Mutating a minibinder against a VapC-type toxin

The target is a VapC-type toxin from the TACK group, or possibly one domain of it: MKYVLDSSAIINLISILGNKSIDLFKESLTSNLAYYKIGNFLWKMGREDLIKDFLNVLKFIHVESVNLNEEVLAIAIKEKLTYYDATYLFLSRKYNVTLVSDDKDLINKGAKKSSEVTL

The starting minibinder: ERARIERRIARFSRALAQSKQRARELVAEGGPGAERELRLVNQLIKIIAGIIPYNLRQLEAQIKKEAQ

Here is the predicted structure of the unmutated complex.
Amino acid sequence: MKYVLDSSAIINLISILGNKSIDLFKESLTSNLAYYKIGNFLWKMGREDLIKDFLNVLKFIHVESVNLNEEVLAIAIKEKLTYYDATYLFLSRKYNVTLVSDDKDLINKGAKKSSEVTL
Amino acid sequence: ERARIERRIARFSRALAQSKQRARELVAEGGPGAERELRLVNQLIKIIAGIIPYNLRQLEAQIKKEAQ
Repeated sequence: MKYVLDSSAIINLISILGNKSIDLFKESLTSNLAYYKIGNFLWKMGREDLIKDFLNVLKFIHVESVNLNEEVLAIAIKEKLTYYDATYLFLSRKYNVTLVSDDKDLINKGAKKSSEVTL
Repeated sequence: ERARIERRIARFSRALAQSKQRARELVAEGGPGAERELRLVNQLIKIIAGIIPYNLRQLEAQIKKEAQ
């Protein structure tokens, strides 16, 4: 296990690595919140037809349900992040692995940009 | 913002071209392993190809916003 990915990282890693993204995804985990963000992304695009393609790609990423969690809330308050962003920082700290995100707030907290990830 | 969207579209276009090239290689290779990988590569191609028009619309909107 090498990475925690948020939804921005998942989408952008597909765009940067193409077919090679799968090898990286196999070594990665994300929060179940990423599914909701990607669902909303598909809805915004008007591309509901892509849902099965996304599901097949996403199944290579380990998914963890975090839900309502005292430690996540404490991180959100201390770091002045949304609860959503704090969830990914929580997972990164819990498993002691690199957080990959293209969200400015998470980058400011030490996340690596998707463009900085090498295979 | 405009330049950031332009860079994203360029990265997506390169990933699409690379994935299409990989698909051609897998078609030439043949066999059950290549066929399994080809199905996955085709799904990635479909995803990337679907995202590009969405990002082009975002770029058009940003250009119009900056022209006002």

All structures and binding effects here are computed rather than measured, and they may be mistaken.

Mutant 1. Swapping in Leu44→Asn is predicted to leave the binder much weaker. In the starting design, the first incumbent, Leu44 sits on helix 2 against the target's Ile14, Asn19, Ile22 and Val57. With asparagine, the complex cannot be modelled reliably. A short polar side chain probably makes a poor partner for this largely hydrophobic patch, and leucine stays.

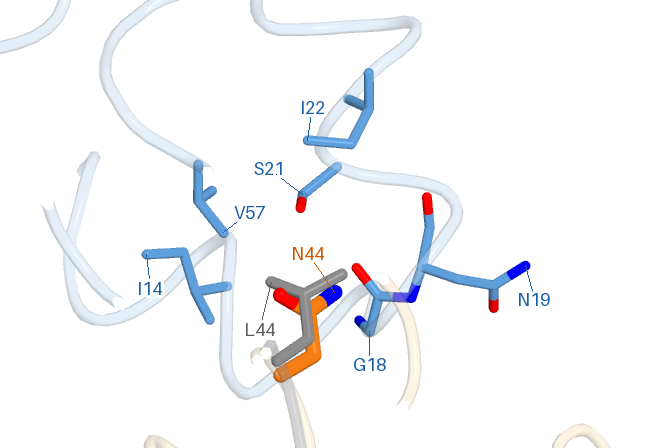
Leu44→Asn near target Ile14, Asn19, Ile22 and Val57, with the old side chain gray, the new one orange and the target's residues blue. These views use one predicted model apiece and draw its polar contacts as dashes; the text counts only contacts that most of the models share.

Mutant 2. Flag on Phe12→Tyr: possibly no change in predicted affinity. On helix 1, either ring rests against the target's Ser15. Tyrosine adds a hydrogen bond to the target's Asn12, and the binder's Ser19 gains one to the target's Asn19. These bonds may do little more than replace bonds to water. The incumbent keeps phenylalanine.

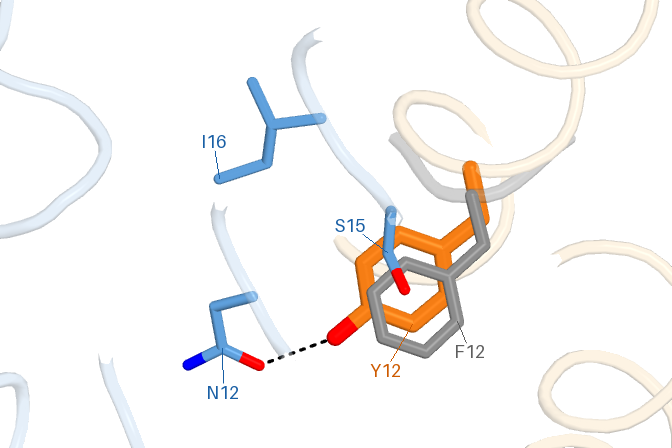
Phe12→Tyr beside target Asn12, Ser15 and Ile16.

Mutant 3. In this model, Tyr54→Trp appears to leave the binder no better or worse at binding. Tyr54, on helix 2, lies against the target's Phe41 and Met45. Tryptophan covers the same residues and also reaches the target's Lys44. Either aromatic seems adequate for this nonpolar surface, so tyrosine remains.

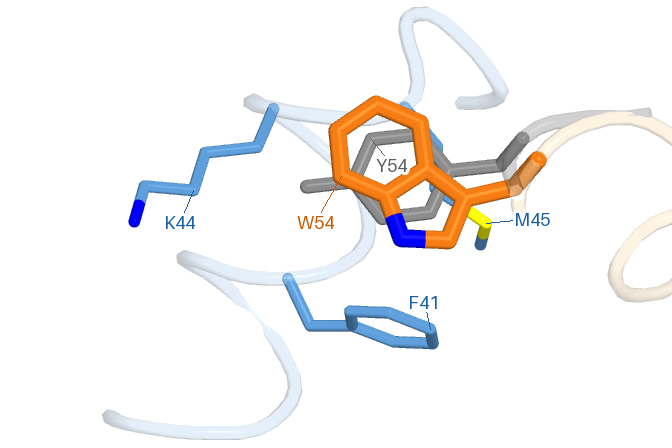
Tyr54→Trp with target Phe41, Lys44 and Met45.

Mutant 4. Predicted binding by the Leu40→Val variant far surpasses that of the incumbent. This helix 2 position touches the target's Ile22 and Phe60 both before and after, while the binder's Gln43 loses a hydrogen bond to the target's Asn56. The contacts alone do not explain the gain, though a shorter hydrophobic side chain may let the helix settle more comfortably. This mutant becomes the incumbent.

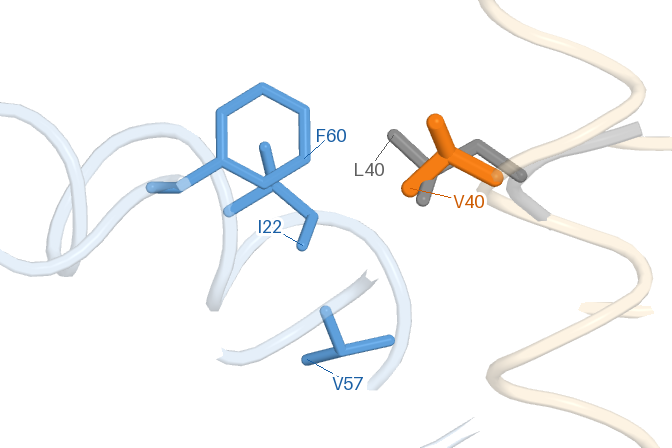
Leu40→Val with target Ile22, Val57 and Phe60.

Mutant 5. Consider Leu44→Gln, which is expected to worsen binding sharply. Glutamine still touches the target's Ile22, and it forms hydrogen bonds to the target's Ser21 and the backbone of Gly18 and Asn19. However, it gives up leucine's contacts with the target's Ile14 and Val57. As with asparagine, a polar amide appears unable to replace hydrophobic packing here, even when it finds partners. Leu44 is retained.

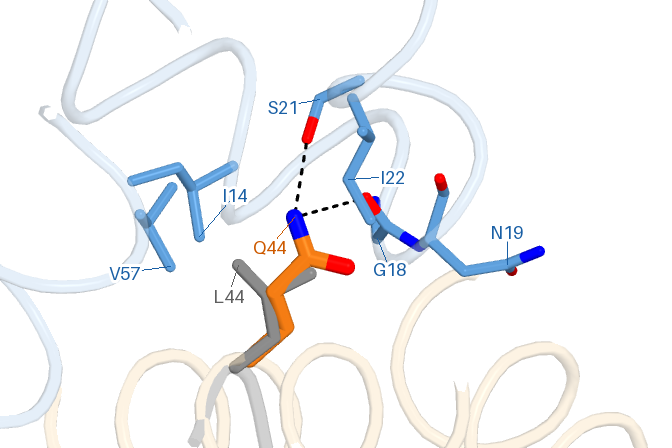
Leu44→Gln among target Ile14, Gly18, Asn19, Ser21, Ile22 and Val57.

Mutant 6. According to the structural model, Gln18→Met increases binding to the target. Gln18, on helix 1, only grazes the target's Leu17 and Asn19, whereas methionine settles against Leu17. Its flexible, nonpolar side chain probably suits that leucine better than an amide does. The new incumbent carries Leu40→Val + Gln18→Met.

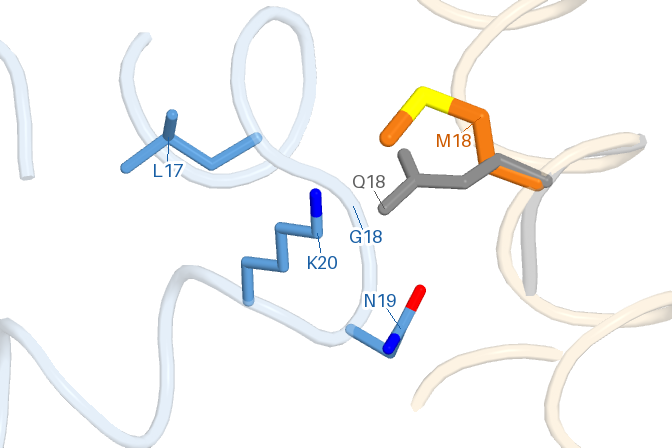
Gln18→Met beside target Leu17, Gly18, Asn19 and Lys20.

Mutant 7. Swapping in Ala15→Tyr is expected to make the binder far weaker. Ala15, on helix 1, sits against the target's Ser15, and with tyrosine there the prediction finds no dependable arrangement of the two proteins. A space that suits a methyl group is probably too tight for an aromatic ring. Alanine stays.

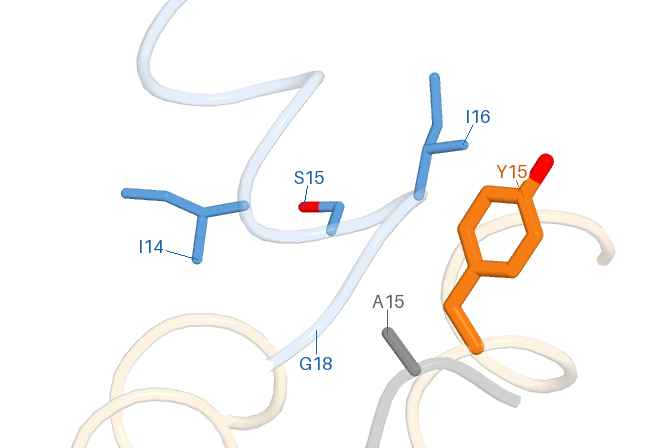
Ala15→Tyr near target Ile14, Ser15, Ile16 and Gly18.

Mutant 8. Flag on Phe12→Tyr, now on the incumbent with Val40 and Met18: a possible large loss of predicted affinity. The ring still meets the target's Ser15 but makes no hydrogen bond to Asn12 this time. Binder Arg11 loses target Ser15 and binder Ile47 loses target Val57, while binder Lys46 picks up target Leu50. Changes on both helices suggest that the whole binder shifts. A mutation that looks neutral in one background can thus look costly in another, and Phe12 is kept.

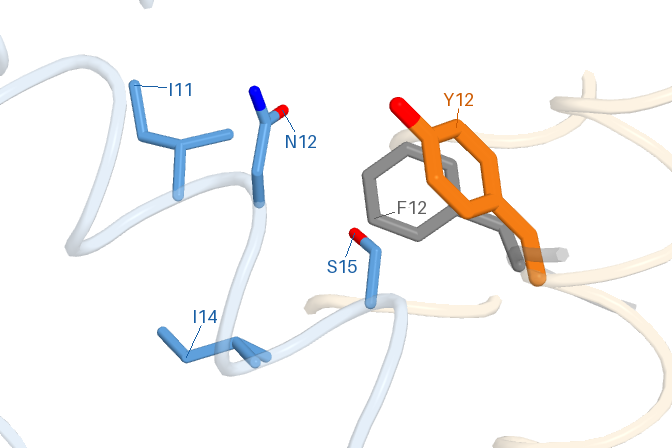
Phe12→Tyr with target Ile11, Asn12, Ile14 and Ser15.

Mutant 9. In this model, Lys46→Arg appears to leave binding about where it was. Lys46, on helix 2, lies against the target's Asp53, and arginine adds a salt bridge to that residue. The charges match, but water may screen the pair enough to cancel most of the benefit. The incumbent is unchanged.

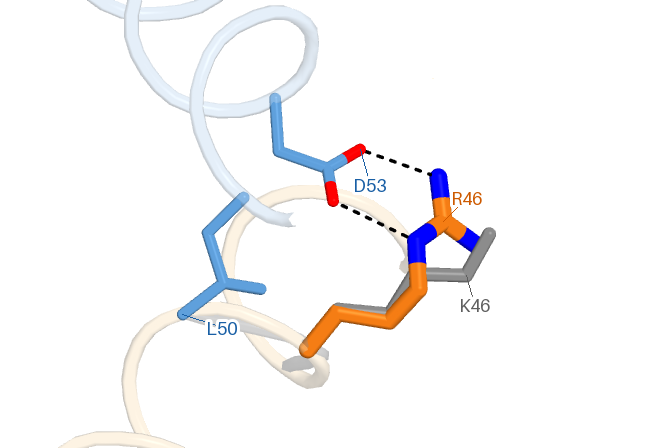
Lys46→Arg with target Leu50 and Asp53.

Mutant 10. Computed binding by the Gly50→Val variant trails that of the incumbent. Gly50, on helix 2, only brushes the target's Met45, Arg47 and Leu50. Valine presses against them, and the binder's Lys46 also reaches target Leu50. In exchange, the binder's Ile51 loses touch with target Met45, and the binder's Arg57 loses its hydrogen bond to the Met45 backbone. The added bulk seems to prop the helix away from the target, so glycine remains.

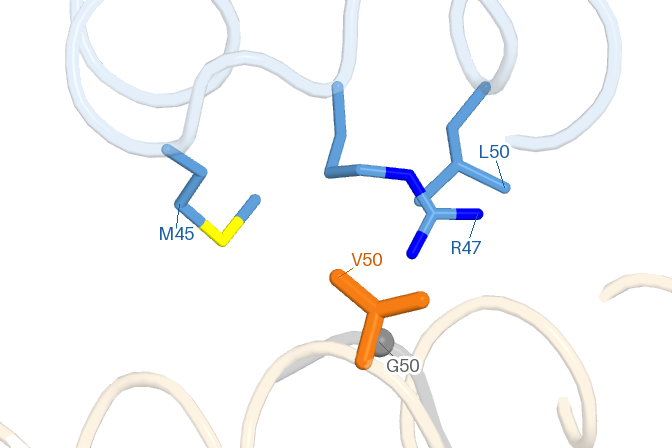
Gly50→Val facing target Met45, Arg47 and Leu50.

Mutant 11. Consider Ser19→Thr, which is predicted to leave binding much the same. Both residues carry a hydroxyl, and from helix 1 both form a hydrogen bond to the backbone of the target's Asn19. The binder's Val41 loses its contact with that asparagine, at no evident cost. Preserving the hydrogen bond may be what matters. Serine stays.

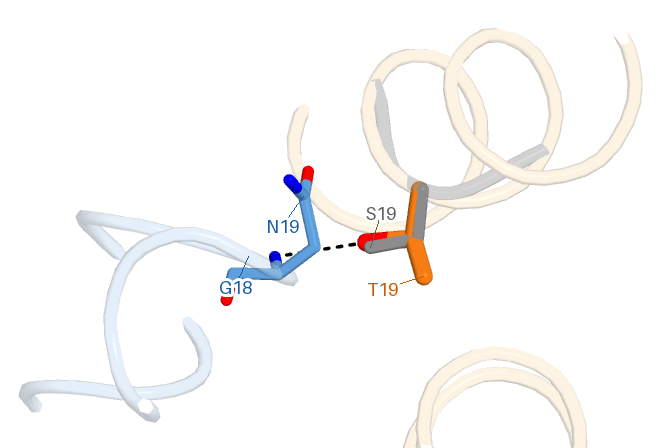
Ser19→Thr beside target Gly18 and Asn19.

Mutant 12. According to the structural model, Val27→Ile leaves binding essentially unaffected. Neither side chain at this helix 1 position makes lasting contact with the target, so a conservative change presumably has little to act on. The incumbent keeps valine.

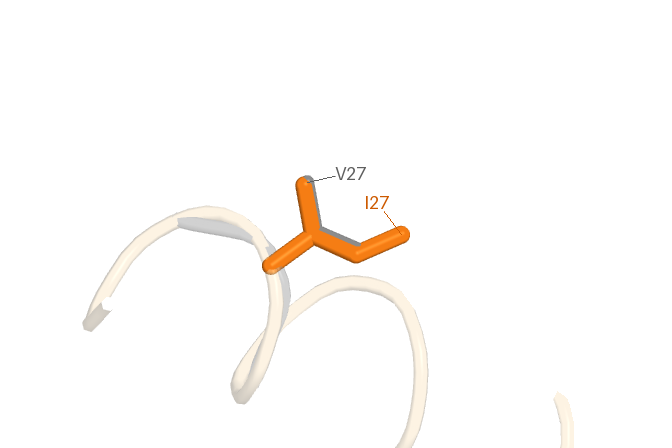
Val27→Ile, with no target residue close enough to be drawn.

Mutant 13. Swapping in Arg22→His is predicted to give a roughly equally good binder. Arg22, on helix 1, leans on the target's Asn19, and histidine does the same. Since histidine is mostly uncharged at neutral pH, a full positive charge seems unnecessary here. Arginine remains.

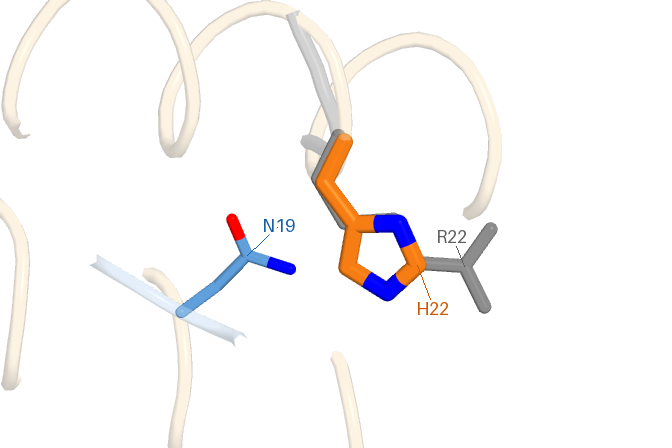
Arg22→His next to target Asn19.

Mutant 14. Flag on Arg11→His: possibly no effect on modelled affinity. In the incumbent, this helix 1 arginine touches the target's Ser15, and histidine preserves the contact. With no salt bridge to the target at stake, either side chain can apparently do the job. The mutation is not carried forward.

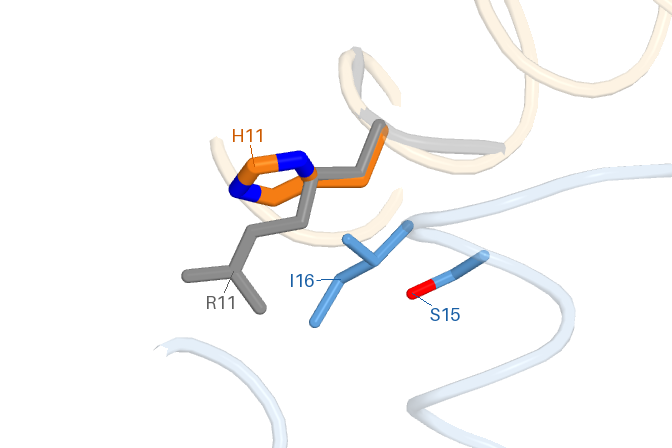
Arg11→His near target Ser15 and Ile16.

Mutant 15. In this model, Ala15→Glu appears to leave the binder far worse at binding. Where alanine meets only the target's Ser15, glutamate spreads across Ser15, Ile16, Leu17 and Gly18. The binder's Arg11 moves from target Ser15 to Ile16, its Ile47 trades target Val57 for Ile14, and its Ile48 reaches target Ser15. The binder's Ser19 also loses its hydrogen bond to the target's Asn19 backbone. Together with the tyrosine result, this suggests that larger side chains unseat the helix, and an unpaired charge may add to the cost. Ala15 is retained.

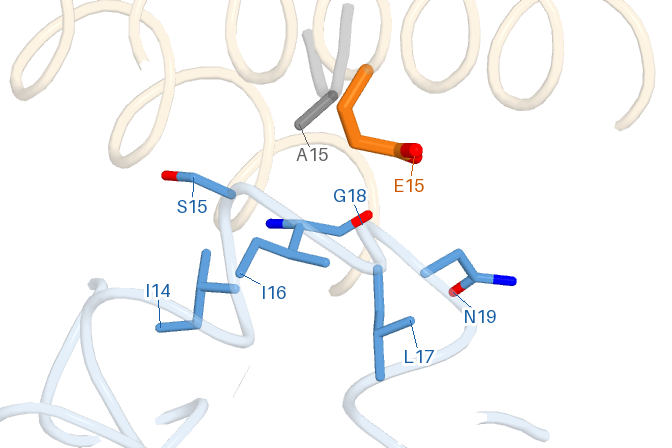
Ala15→Glu along target Ile14, Ser15, Ile16, Leu17, Gly18 and Asn19.

Mutant 16. Predicted binding by the Arg22→Gln variant falls short of the incumbent's. Glutamine touches the target's Asn19 just as arginine and histidine do, so the contacts leave the loss unexplained. Charge alone is an unlikely cause, given that histidine is tolerated. Arginine stays.

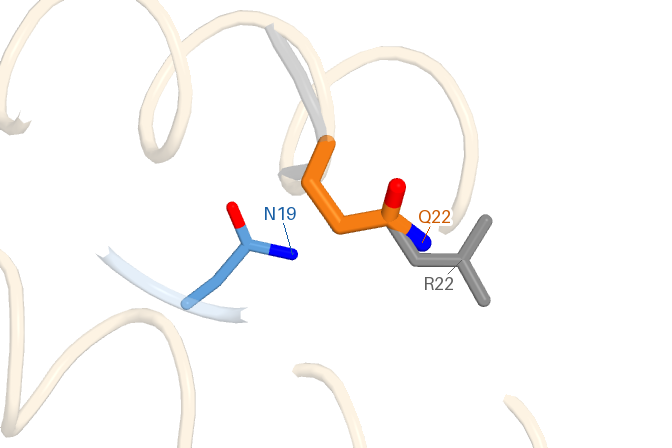
Arg22→Gln next to target Asn19.

Mutant 17. Consider Ile47→Val, which is expected to make little difference to binding. Ile47, on helix 2, rests against the target's Asp53, Phe54 and Val57. The shorter valine no longer reaches Val57 but holds the others, which suggests that a slightly smaller hydrophobic residue is enough. The incumbent keeps isoleucine.

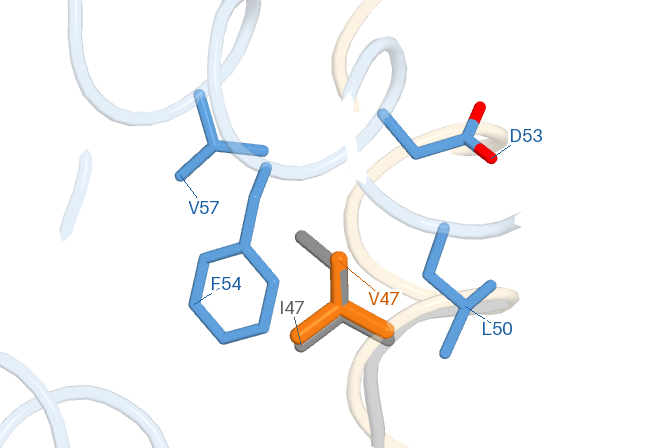
Ile47→Val with target Leu50, Asp53, Phe54 and Val57.

Mutant 18. According to the structural model, Lys46→Met leaves binding about the same. Methionine lies against the target's Asp53 as lysine does, but without a charge. Arginine is also tolerated, so a long side chain seems sufficient and charge pairing appears to contribute little. Lysine remains.

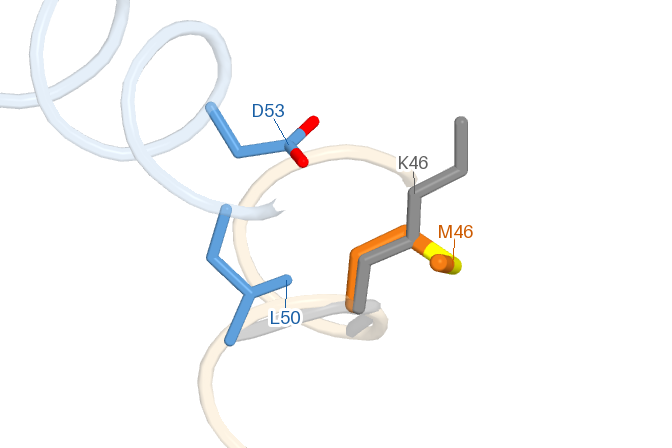
Lys46→Met with target Leu50 and Asp53.

Mutant 19. Swapping in Gly50→Leu is predicted to leave the binder much weaker. Leucine reaches the target's Phe41 and Leu50, and the binder's Ile51 gains target Ile11. As with valine, binder Ile51 loses target Met45 and binder Arg57 loses its hydrogen bond to that residue's backbone. The binder's Lys46 also leaves target Asp53. The penalty grows from valine to leucine, consistent with a site that has little room to spare. Glycine is kept.

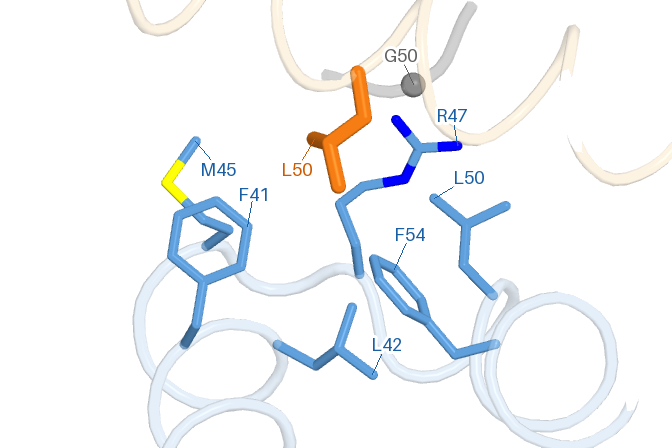
Gly50→Leu among target Phe41, Leu42, Met45, Arg47, Leu50 and Phe54.

The best design overall is mutant 6, carrying Leu40→Val + Gln18→Met, and it is predicted to bind far better than the starting design.

Its sequence: ERARIERRIARFSRALAMSKQRARELVAEGGPGAERELRVVNQLIKIIAGIIPYNLRQLEAQIKKEAQ

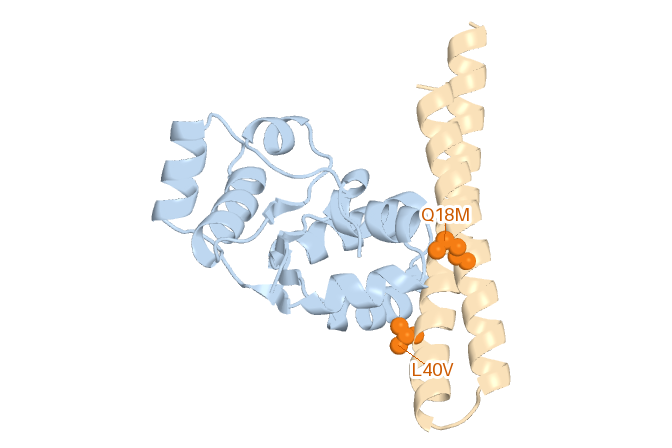
The whole final complex, with the target pale blue, the binder pale orange and the side chains that differ from the start as orange spheres.

Against this target, the predictions favor a hydrophobic face on the binder's helix 2 with carefully sized side chains. They prefer valine to leucine at position 40, against the target's Ile22 and Phe60, and leucine to a polar amide at 44, against the target's Ile14 and Val57. Position 47 accepts isoleucine or valine beside the target's Phe54. Ile51 and an aromatic at 54 cover the target's Phe41 and Met45. Glycine is favored at 50, apparently because it lets the binder's Ile51 and Arg57 stay close to the target's Met45.

On helix 1, the predictions favor a small alanine at 15 against the target's Ser15, a nonpolar methionine at 18 against the target's Leu17, and serine or threonine at 19 to bond with the target's Asn19 backbone. Phenylalanine is preferred at 12 in the final background, and arginine or histidine over glutamine at 22. Positions 11, 27 and 46 tolerate the changes tried.

The main things to avoid are bulk at binder positions 15 and 50 and polar replacements at 44. Extra hydrogen bonds and salt bridges bring no predicted gain in these mutants, and additional contacts can accompany weaker predicted binding when they displace existing ones.